A methionine stands out at this site on the target, a YceI family protein from Halomonadaceae. It lies in a loop next to a proline, offering a nonpolar patch beside strands that mix hydrophobic and charged side chains. The starting design was an 87-residue minibinder.

Target sequence: MRHWGAILLGTILAAGLWSSPAAAERLEGELDGAEREWFILREDGDASATFTDMGGGDFHIDIVGFVDPDGRKSRDSLSISVALKDGEVAHYDILNLIGTSAMPPVYTSEGADVRLTLESFAVDGGIARVVGRVQGTLALQEALGEEPNLEEGVDVAVEFDIAASRIEY

Starting binder: MEEKESLVPLRFYIDGQPYTLPAYAPKEEAKKLKELQKGEYIILDIKDFYKEFDPKELSKMDDEELAKFFVKNIDKIKELNEKIEKK

Folding the sequences together gives this model.
């Protein structure tokens, strides 16, 4: 019997009862009122979800979810960065790309009304289980150097239970 | 004889706006990107950044192109980052 990271209950229905032979790790929920999912990529020792041990019990977590599970393309991706100090979230940044570029326009947590909740961060050697959610409204930044605009933002409600790979700098 | 690329999460702030960019780069370039970061965000002043790089051209780049752009311009990016440290 094996424990998996549970995909949380945000979705009611059991549309498919078929077990996939290998479930891709993902973030899922709603963006702008529509159901959305983003996949965590992992191949040949590379991972789009990582953590770094900063020493003293502090960690930095980086999660990049891709719309295309096969993909090198960051179109509409969701990026979450979290700084942990003394087991608590000290800082976080969230980006949702509008298209294929991390350069504005983008939806950002800067100047926004969004909250990250980290429910679990459990390290086991070179892997950590990261469980959490993001909920609220991301702000639209139209161009570098311009203030993000919350009134033109996007509502987001996303949950994740994924594995992050350790990296050293 | 291999053209394998490594995935390097590239982290930087431009004018307080954070980015995490999954950069695919050849092995030597990936090493340079890792050394530039050393576990921290690269911090860039937007005024100095715009003097060196055209924002209209940057806004047209997808993330693959943007990663190659940062690799190509890594020495200038490093110079801009060090300039902030002297302020």

Every structure and every effect on binding described here was computed, and none was measured. Each trial mutated the best binder so far, called the reference.

## Trial 1: Pro22Phe and Ser59Trp

Pro22Phe with Ser59Trp ranked far worse than the starting design. Pro22, on the binder's second strand, had rested against the target's Val64 and Phe66, while Ser59 in the third helix only grazed target Pro104. The variant could not be placed reliably. Either aromatic ring may have been too bulky, and both were dropped.

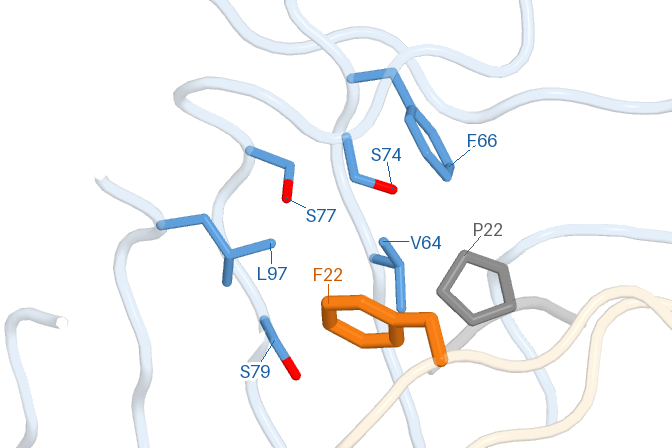
Pro22Phe near target Val64, Phe66 and Leu97, with the old side chain gray, the new one orange and target residues blue. The close-ups each come from a single predicted structure, whose polar contacts are dashed; a bond that most other predictions lack is treated as absent in the text.

## Trial 2: Arg11Glu and Tyr24His

Arg11Glu and Tyr24His together came out far behind in the prediction. Arg11, on the binder's first strand, had formed a salt bridge with target Asp62, and Tyr24 on the second had leaned on target Arg72. No dependable complex emerged. Placing a carboxylate opposite an aspartate is a plausible cause, although the histidine was not tested separately.

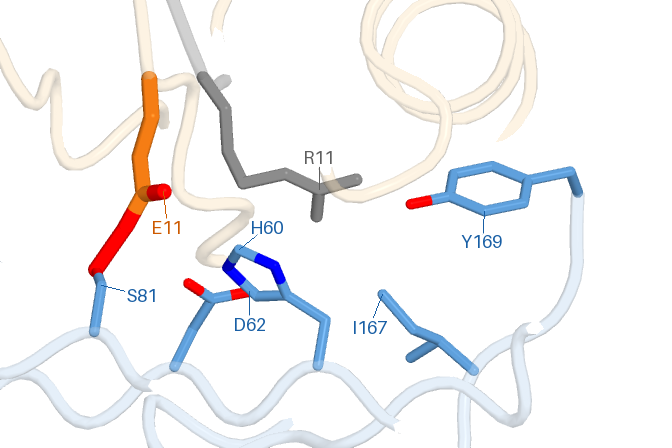
Arg11Glu with the target's His60, Asp62 and Ser81.

## Trial 3: Pro9Val and Lys38Leu

The pair Pro9Val and Lys38Leu ranked better and became the reference. On the first strand, proline had hardly reached the target, whereas valine settled against its Val64. Loop position 38 only brushed target Tyr169 as either lysine or leucine. Binder Pro22 also gained contact with target Leu97. Valine suits both a strand and a nonpolar neighbour, but the gain belongs to the pair.

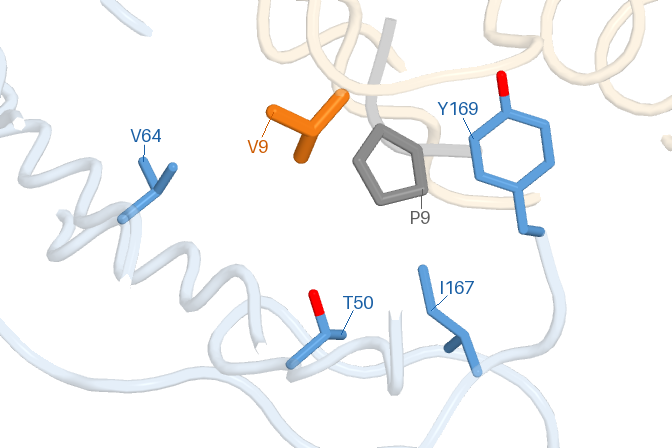
Pro9Val beside target Thr50, Val64, Ile167 and Tyr169.

## Trial 4: Leu7Val and Ser59Leu

Combining Leu7Val with Ser59Leu left the design far behind in the prediction, without a credible binding mode. First-strand Leu7 had lain against target Ser48 and hydrogen-bonded through its backbone to target Asp46. Binder Ser59 had been peripheral. The shorter valine may have fitted poorly, or position 59 may again have resisted a larger residue.

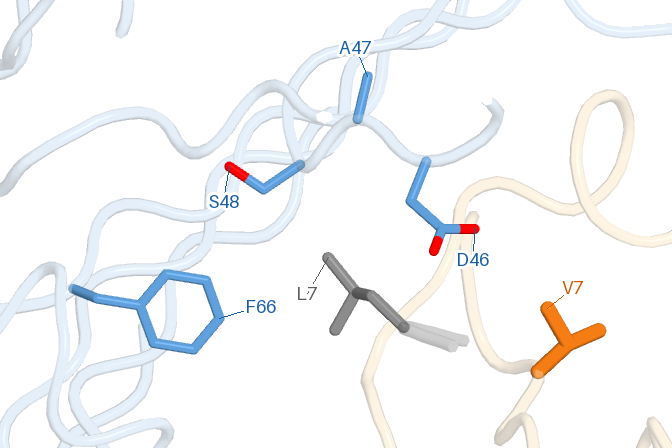
Leu7Val laid onto the earlier design's pose, near target Asp46, Ser48 and Phe66.

## Trial 5: Asp63Asn

Asp63Asn alone ranked far worse. Asp63, in the binder's fourth helix, had hydrogen-bonded to the side chain and backbone of target Ser74. Asparagine still touched that serine but bonded instead to the backbone of target Thr100 and Ala102. Binder Phe12 lost target Met103, and Pro22 lost target Ser74 and Leu97. Those losses may have outweighed the new bonds, and the reference kept its aspartate.

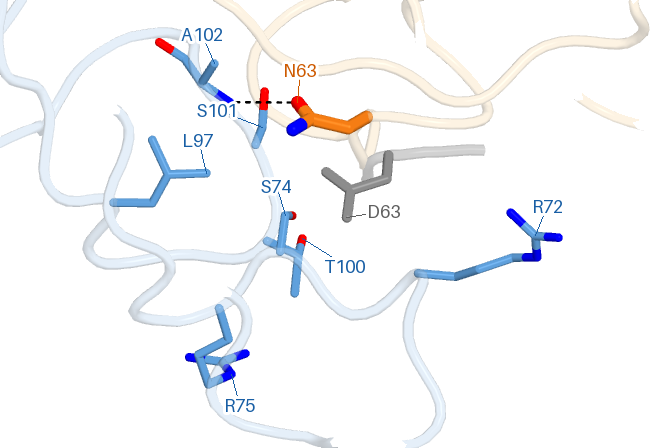
Asp63Asn among the target's Ser74, Thr100, Ser101 and Ala102.

## Trial 6: Arg11Pro and Tyr41Phe

With Arg11Pro and Tyr41Phe, the prediction put the design far behind and left its placement uncertain. Proline removed the charge that had paired with target Asp62, and it tends to disrupt strands. Phenylalanine removed the hydroxyl through which the binder's loop residue Tyr41 had bonded to target Ser81. Either loss could have mattered.

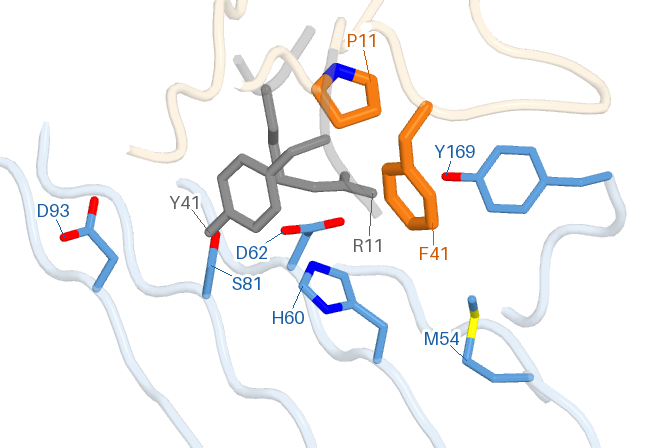
Arg11Pro and Tyr41Phe with target His60, Asp62 and Ser81.

## Trial 7: Tyr19Asn

Tyr19Asn ranked far worse. From the binder's second strand, the tyrosine had covered target Pro104 and Leu144 and hydrogen-bonded to target Gln141. The asparagine variant gave no trustworthy complex, suggesting that a small amide could not replace a large ring on this nonpolar patch.

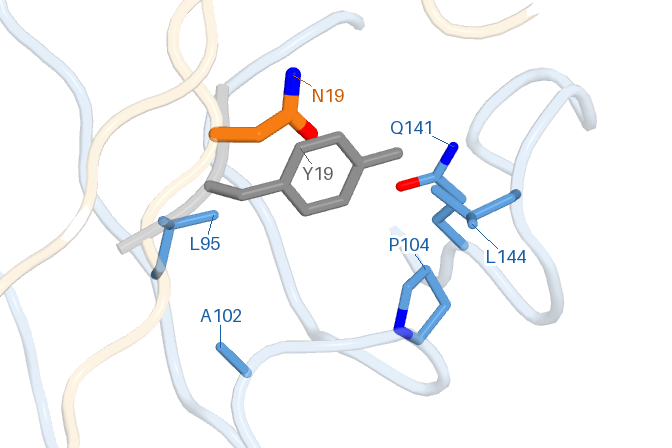
Tyr19Asn laid onto the earlier design's pose, by target Pro104, Gln141 and Leu144.

## Trial 8: Gln17Tyr

Gln17Tyr came out behind in the prediction. The second-strand glutamine had only skimmed the target's Glu110, Gln141 and Pro148. Tyrosine found target His91, but the binder shifted: its Tyr13 and Pro18 lost target Asp93, and its Tyr19 left target Pro104 and bonded to Glu110. The new contacts apparently did not repay those surrendered.

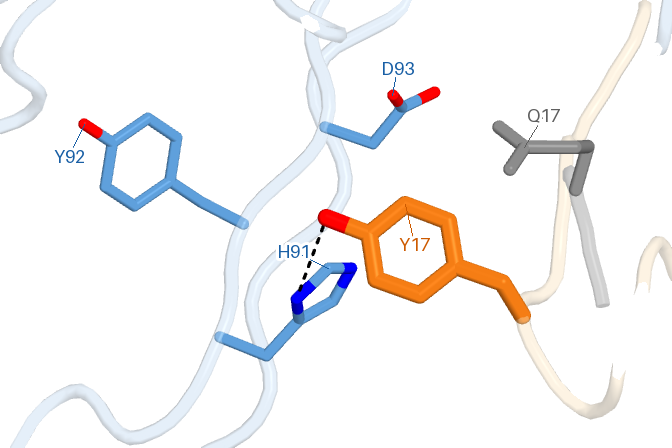
Gln17Tyr near target His91, Tyr92 and Asp93, with the old binder laid onto the new pose.

## Trial 9: Tyr50Trp and Met61Leu

Tyr50Trp plus Met61Leu ranked far worse, with no convincing placement. Tyr50, in the binder's second helix, had touched target Leu144 and bonded to its backbone, using a hydroxyl that tryptophan lacks. The binder's loop residue Met61 had made backbone hydrogen bonds to target Thr100 and Ser101. Leucine could in principle keep those, but neither mutation was isolated.

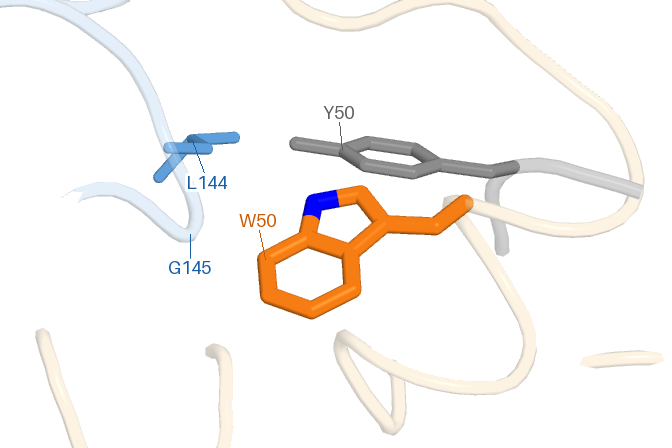
Tyr50Trp next to the target's Leu144 and Gly145.

## Trial 10: Tyr19His and Gly39Gln

Tyr19His and Gly39Gln fell far behind in the prediction. Histidine kept target Pro104 but lost Leu144 and the bond to Gln141. In a binder loop, Gly39 had made a backbone hydrogen bond to target Tyr169, whereas glutamine made no lasting contact. Binder Tyr50 also lost target Leu144. The result fitted a need for tyrosine's reach at position 19, though the glutamine may have contributed.

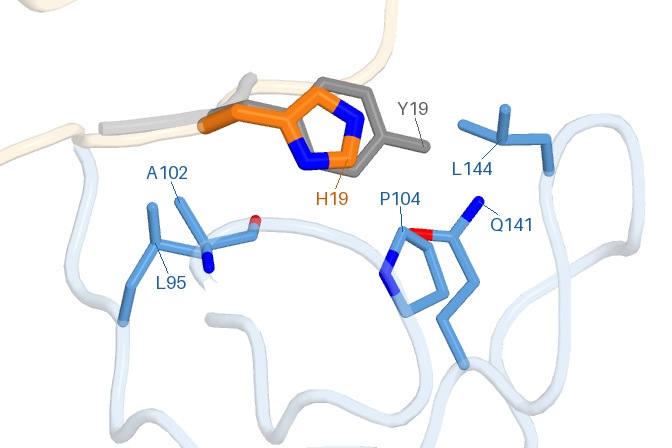
Tyr19His with target Pro104, Gln141 and Leu144.

## Trial 11: Ile46Glu

Ile46Glu ranked better and was carried forward. Neither side chain at this second-helix position made a persistent contact with the target, and binder Met61 lost its backbone bond to target Thr100. The contacts do not explain the gain.

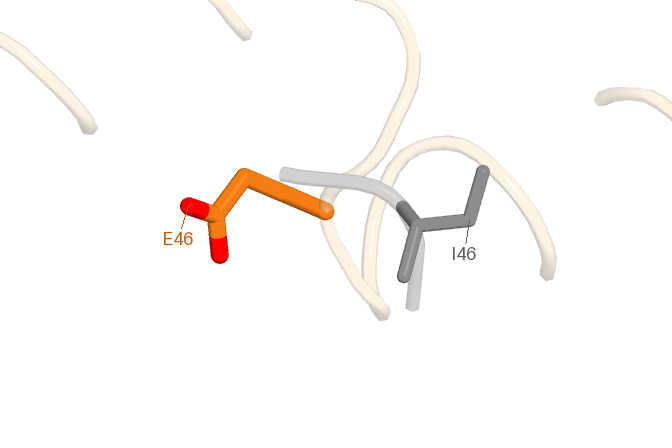
Ile46Glu with the old binder laid onto the new pose and no target residue close enough to draw.

## Trial 12: Tyr24Asp

Tyr24Asp came out about level with the reference and was not kept. Tyrosine had lain against the target's Gly71 and Arg72. Aspartate formed a salt bridge with that arginine, while binder Glu5 lost its own bridge to it. One ion pair seems simply to have replaced another.

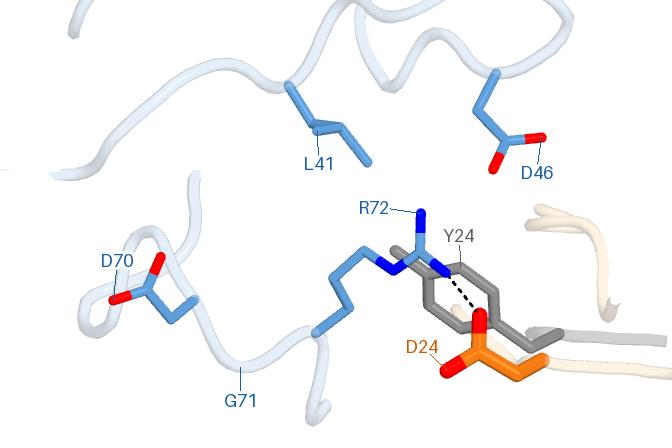
Tyr24Asp beside target Asp70, Gly71 and Arg72.

## Trial 13: Tyr24Phe and Gly39His

Tyr24Phe with Gly39His ranked about the same, leaving the reference unchanged. Phenylalanine kept target Arg72 and reached its Leu41, Phe66 and Lys73. Histidine gave up the glycine's backbone bond, in this reference to target His60, and only grazed target Tyr169. A gain and a loss may have cancelled, or both mutations may have been neutral.

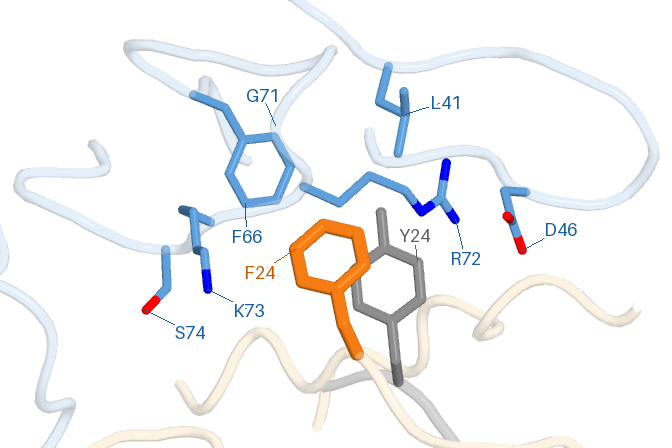
Tyr24Phe among the target's Leu41, Phe66, Arg72 and Lys73.

## Trial 14: Arg11His and Tyr24Lys

Arg11His and Tyr24Lys ranked far worse, and the complex could not be modelled with confidence. Histidine, shorter and mostly neutral, is a poor substitute in the salt bridge to target Asp62, and lysine would bring positive charge toward target Arg72. Every replacement of Arg11 had fared badly, though always alongside another mutation.

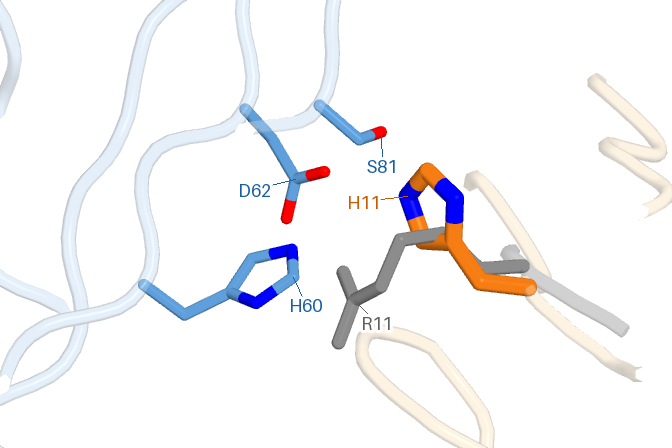
Arg11His laid onto the earlier design's pose, near target His60, Asp62 and Ser81.

## Trial 15: Asp63Asn and Ile84Tyr

Asp63Asn with Ile84Tyr came out ahead in the prediction, and both entered the reference. This time asparagine retained the hydrogen bond to target Ser74 while adding bonds to the backbone of target Thr100 and Ala102. An amide can donate hydrogen bonds as well as accept them, which may suit this loop. Position 84, also in the fourth helix, stayed clear of the target. Because Asp63Asn alone had ranked far worse before, the gain may have depended on Tyr84, on the intervening Ile46Glu, or on both.

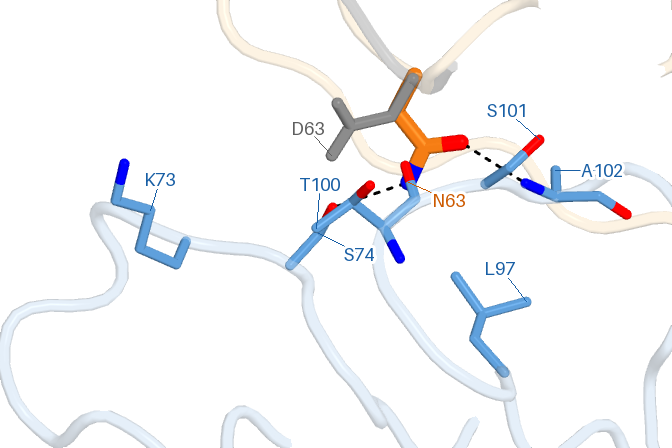
Asp63Asn with target Ser74, Thr100, Ser101 and Ala102.

## Trial 16: Asn63His and Leu66Val

Asn63His together with Leu66Val ranked far worse. Histidine still bonded to the target backbone from Thr100 to Ala102 but lost the hydrogen bond to Ser74. In the same binder helix, valine no longer reached target Met103 as leucine had, and binder Tyr19 lost that methionine too. Uncovering it is a reasonable explanation, although the histidine cannot be cleared.

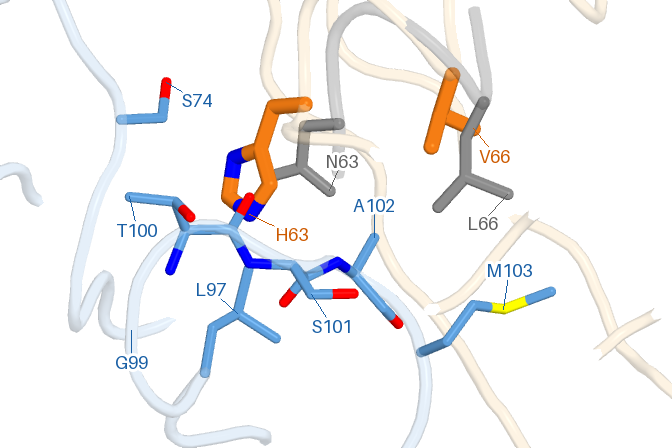
Asn63His and Leu66Val along the target's Ser74 and Thr100 to Met103.

## Trial 17: Leu7Glu

Leu7Glu landed far behind in the prediction, with no reliable docked arrangement. Leucine had nestled against target Asp46, Ser48 and Phe66. Glutamate would put negative charge beside both an aspartate and an aromatic ring. Taken with the valine variant, this suggests the spot favors a nonpolar side chain of leucine's length.

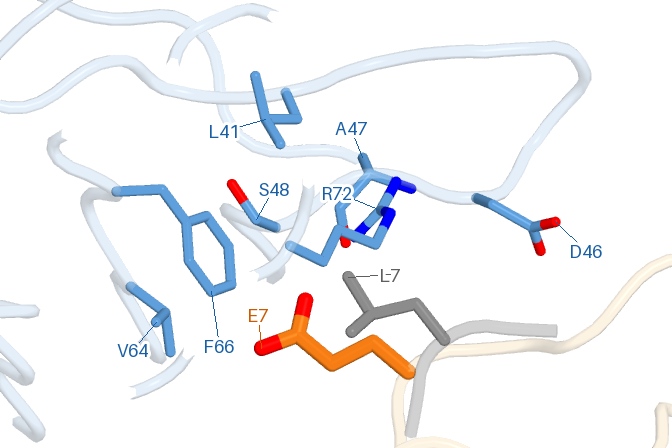
Leu7Glu near target Asp46, Ser48 and Phe66.

## Trial 18: Ser6Phe and Asn63Asp

Ser6Phe and Asn63Asp ranked far worse and gave no dependable complex. First-strand Ser6 had only brushed target Asp46, where phenylalanine may have been crowded. Reverting position 63 removed an amide from the bonding network around target Ser74, Thr100 and Ala102. Earlier references had accommodated aspartate, so the reversal is not clearly to blame.

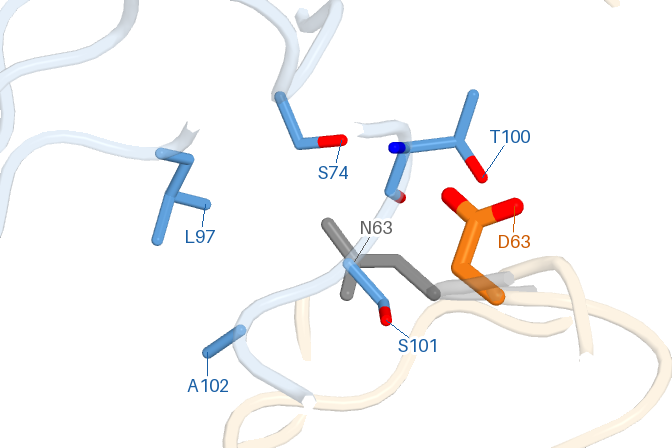
Asn63Asp beside target Ser74, Thr100 and Ala102.

## The resulting design

The best design overall came from trial 15 and carried Pro9Val, Lys38Leu, Ile46Glu, Asp63Asn and Ile84Tyr. It ranked far better than the start, with a confidently predicted interface.

Final binder: MEEKESLVVLRFYIDGQPYTLPAYAPKEEAKKLKELQLGEYIILDEKDFYKEFDPKELSKMDNEELAKFFVKNIDKIKELNEKYEKK

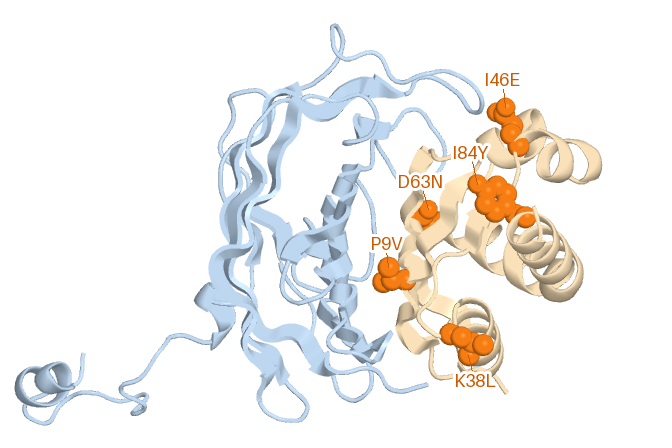
The final complex, with the target pale blue, the binder pale orange and side chains that differ from the start as orange spheres.

## What this target wants

The predictions favor nonpolar side chains of closely matched size along the binder's strands: Leu7 against target Ser48 and Phe66, Val9 against Val64, and Pro22 against Val64, Phe66 and Leu97. They also favor covering the target's Met103, Pro104 and Leu144, chiefly with binder Tyr19, assisted at the methionine by Phe12 and Leu66. The single mutations gave the clearest support to Leu7 and Tyr19.

Among polar contacts, they favor a long positive side chain at binder position 11, where arginine bridged target Asp62 and Asp93 in the final model. Binder Tyr13 bonded to target His91 and Asp93, and Glu5 paired with target Arg72. Binder position 63 did best with a small polar residue bonding to both target Ser74 and the loop around Thr100, although asparagine's advantage depended on context. Position 24 accepted aspartate or, alongside Gly39His, phenylalanine.

The predictions argue against acid at binder position 7, a smaller residue at 19 and tyrosine at 17. Less certainly, since these mutations came in pairs, they discourage replacing Arg11, shortening Leu66 and adding bulk at 6, 22 or 59. Extra contacts offered no predicted benefit when they displaced established ones.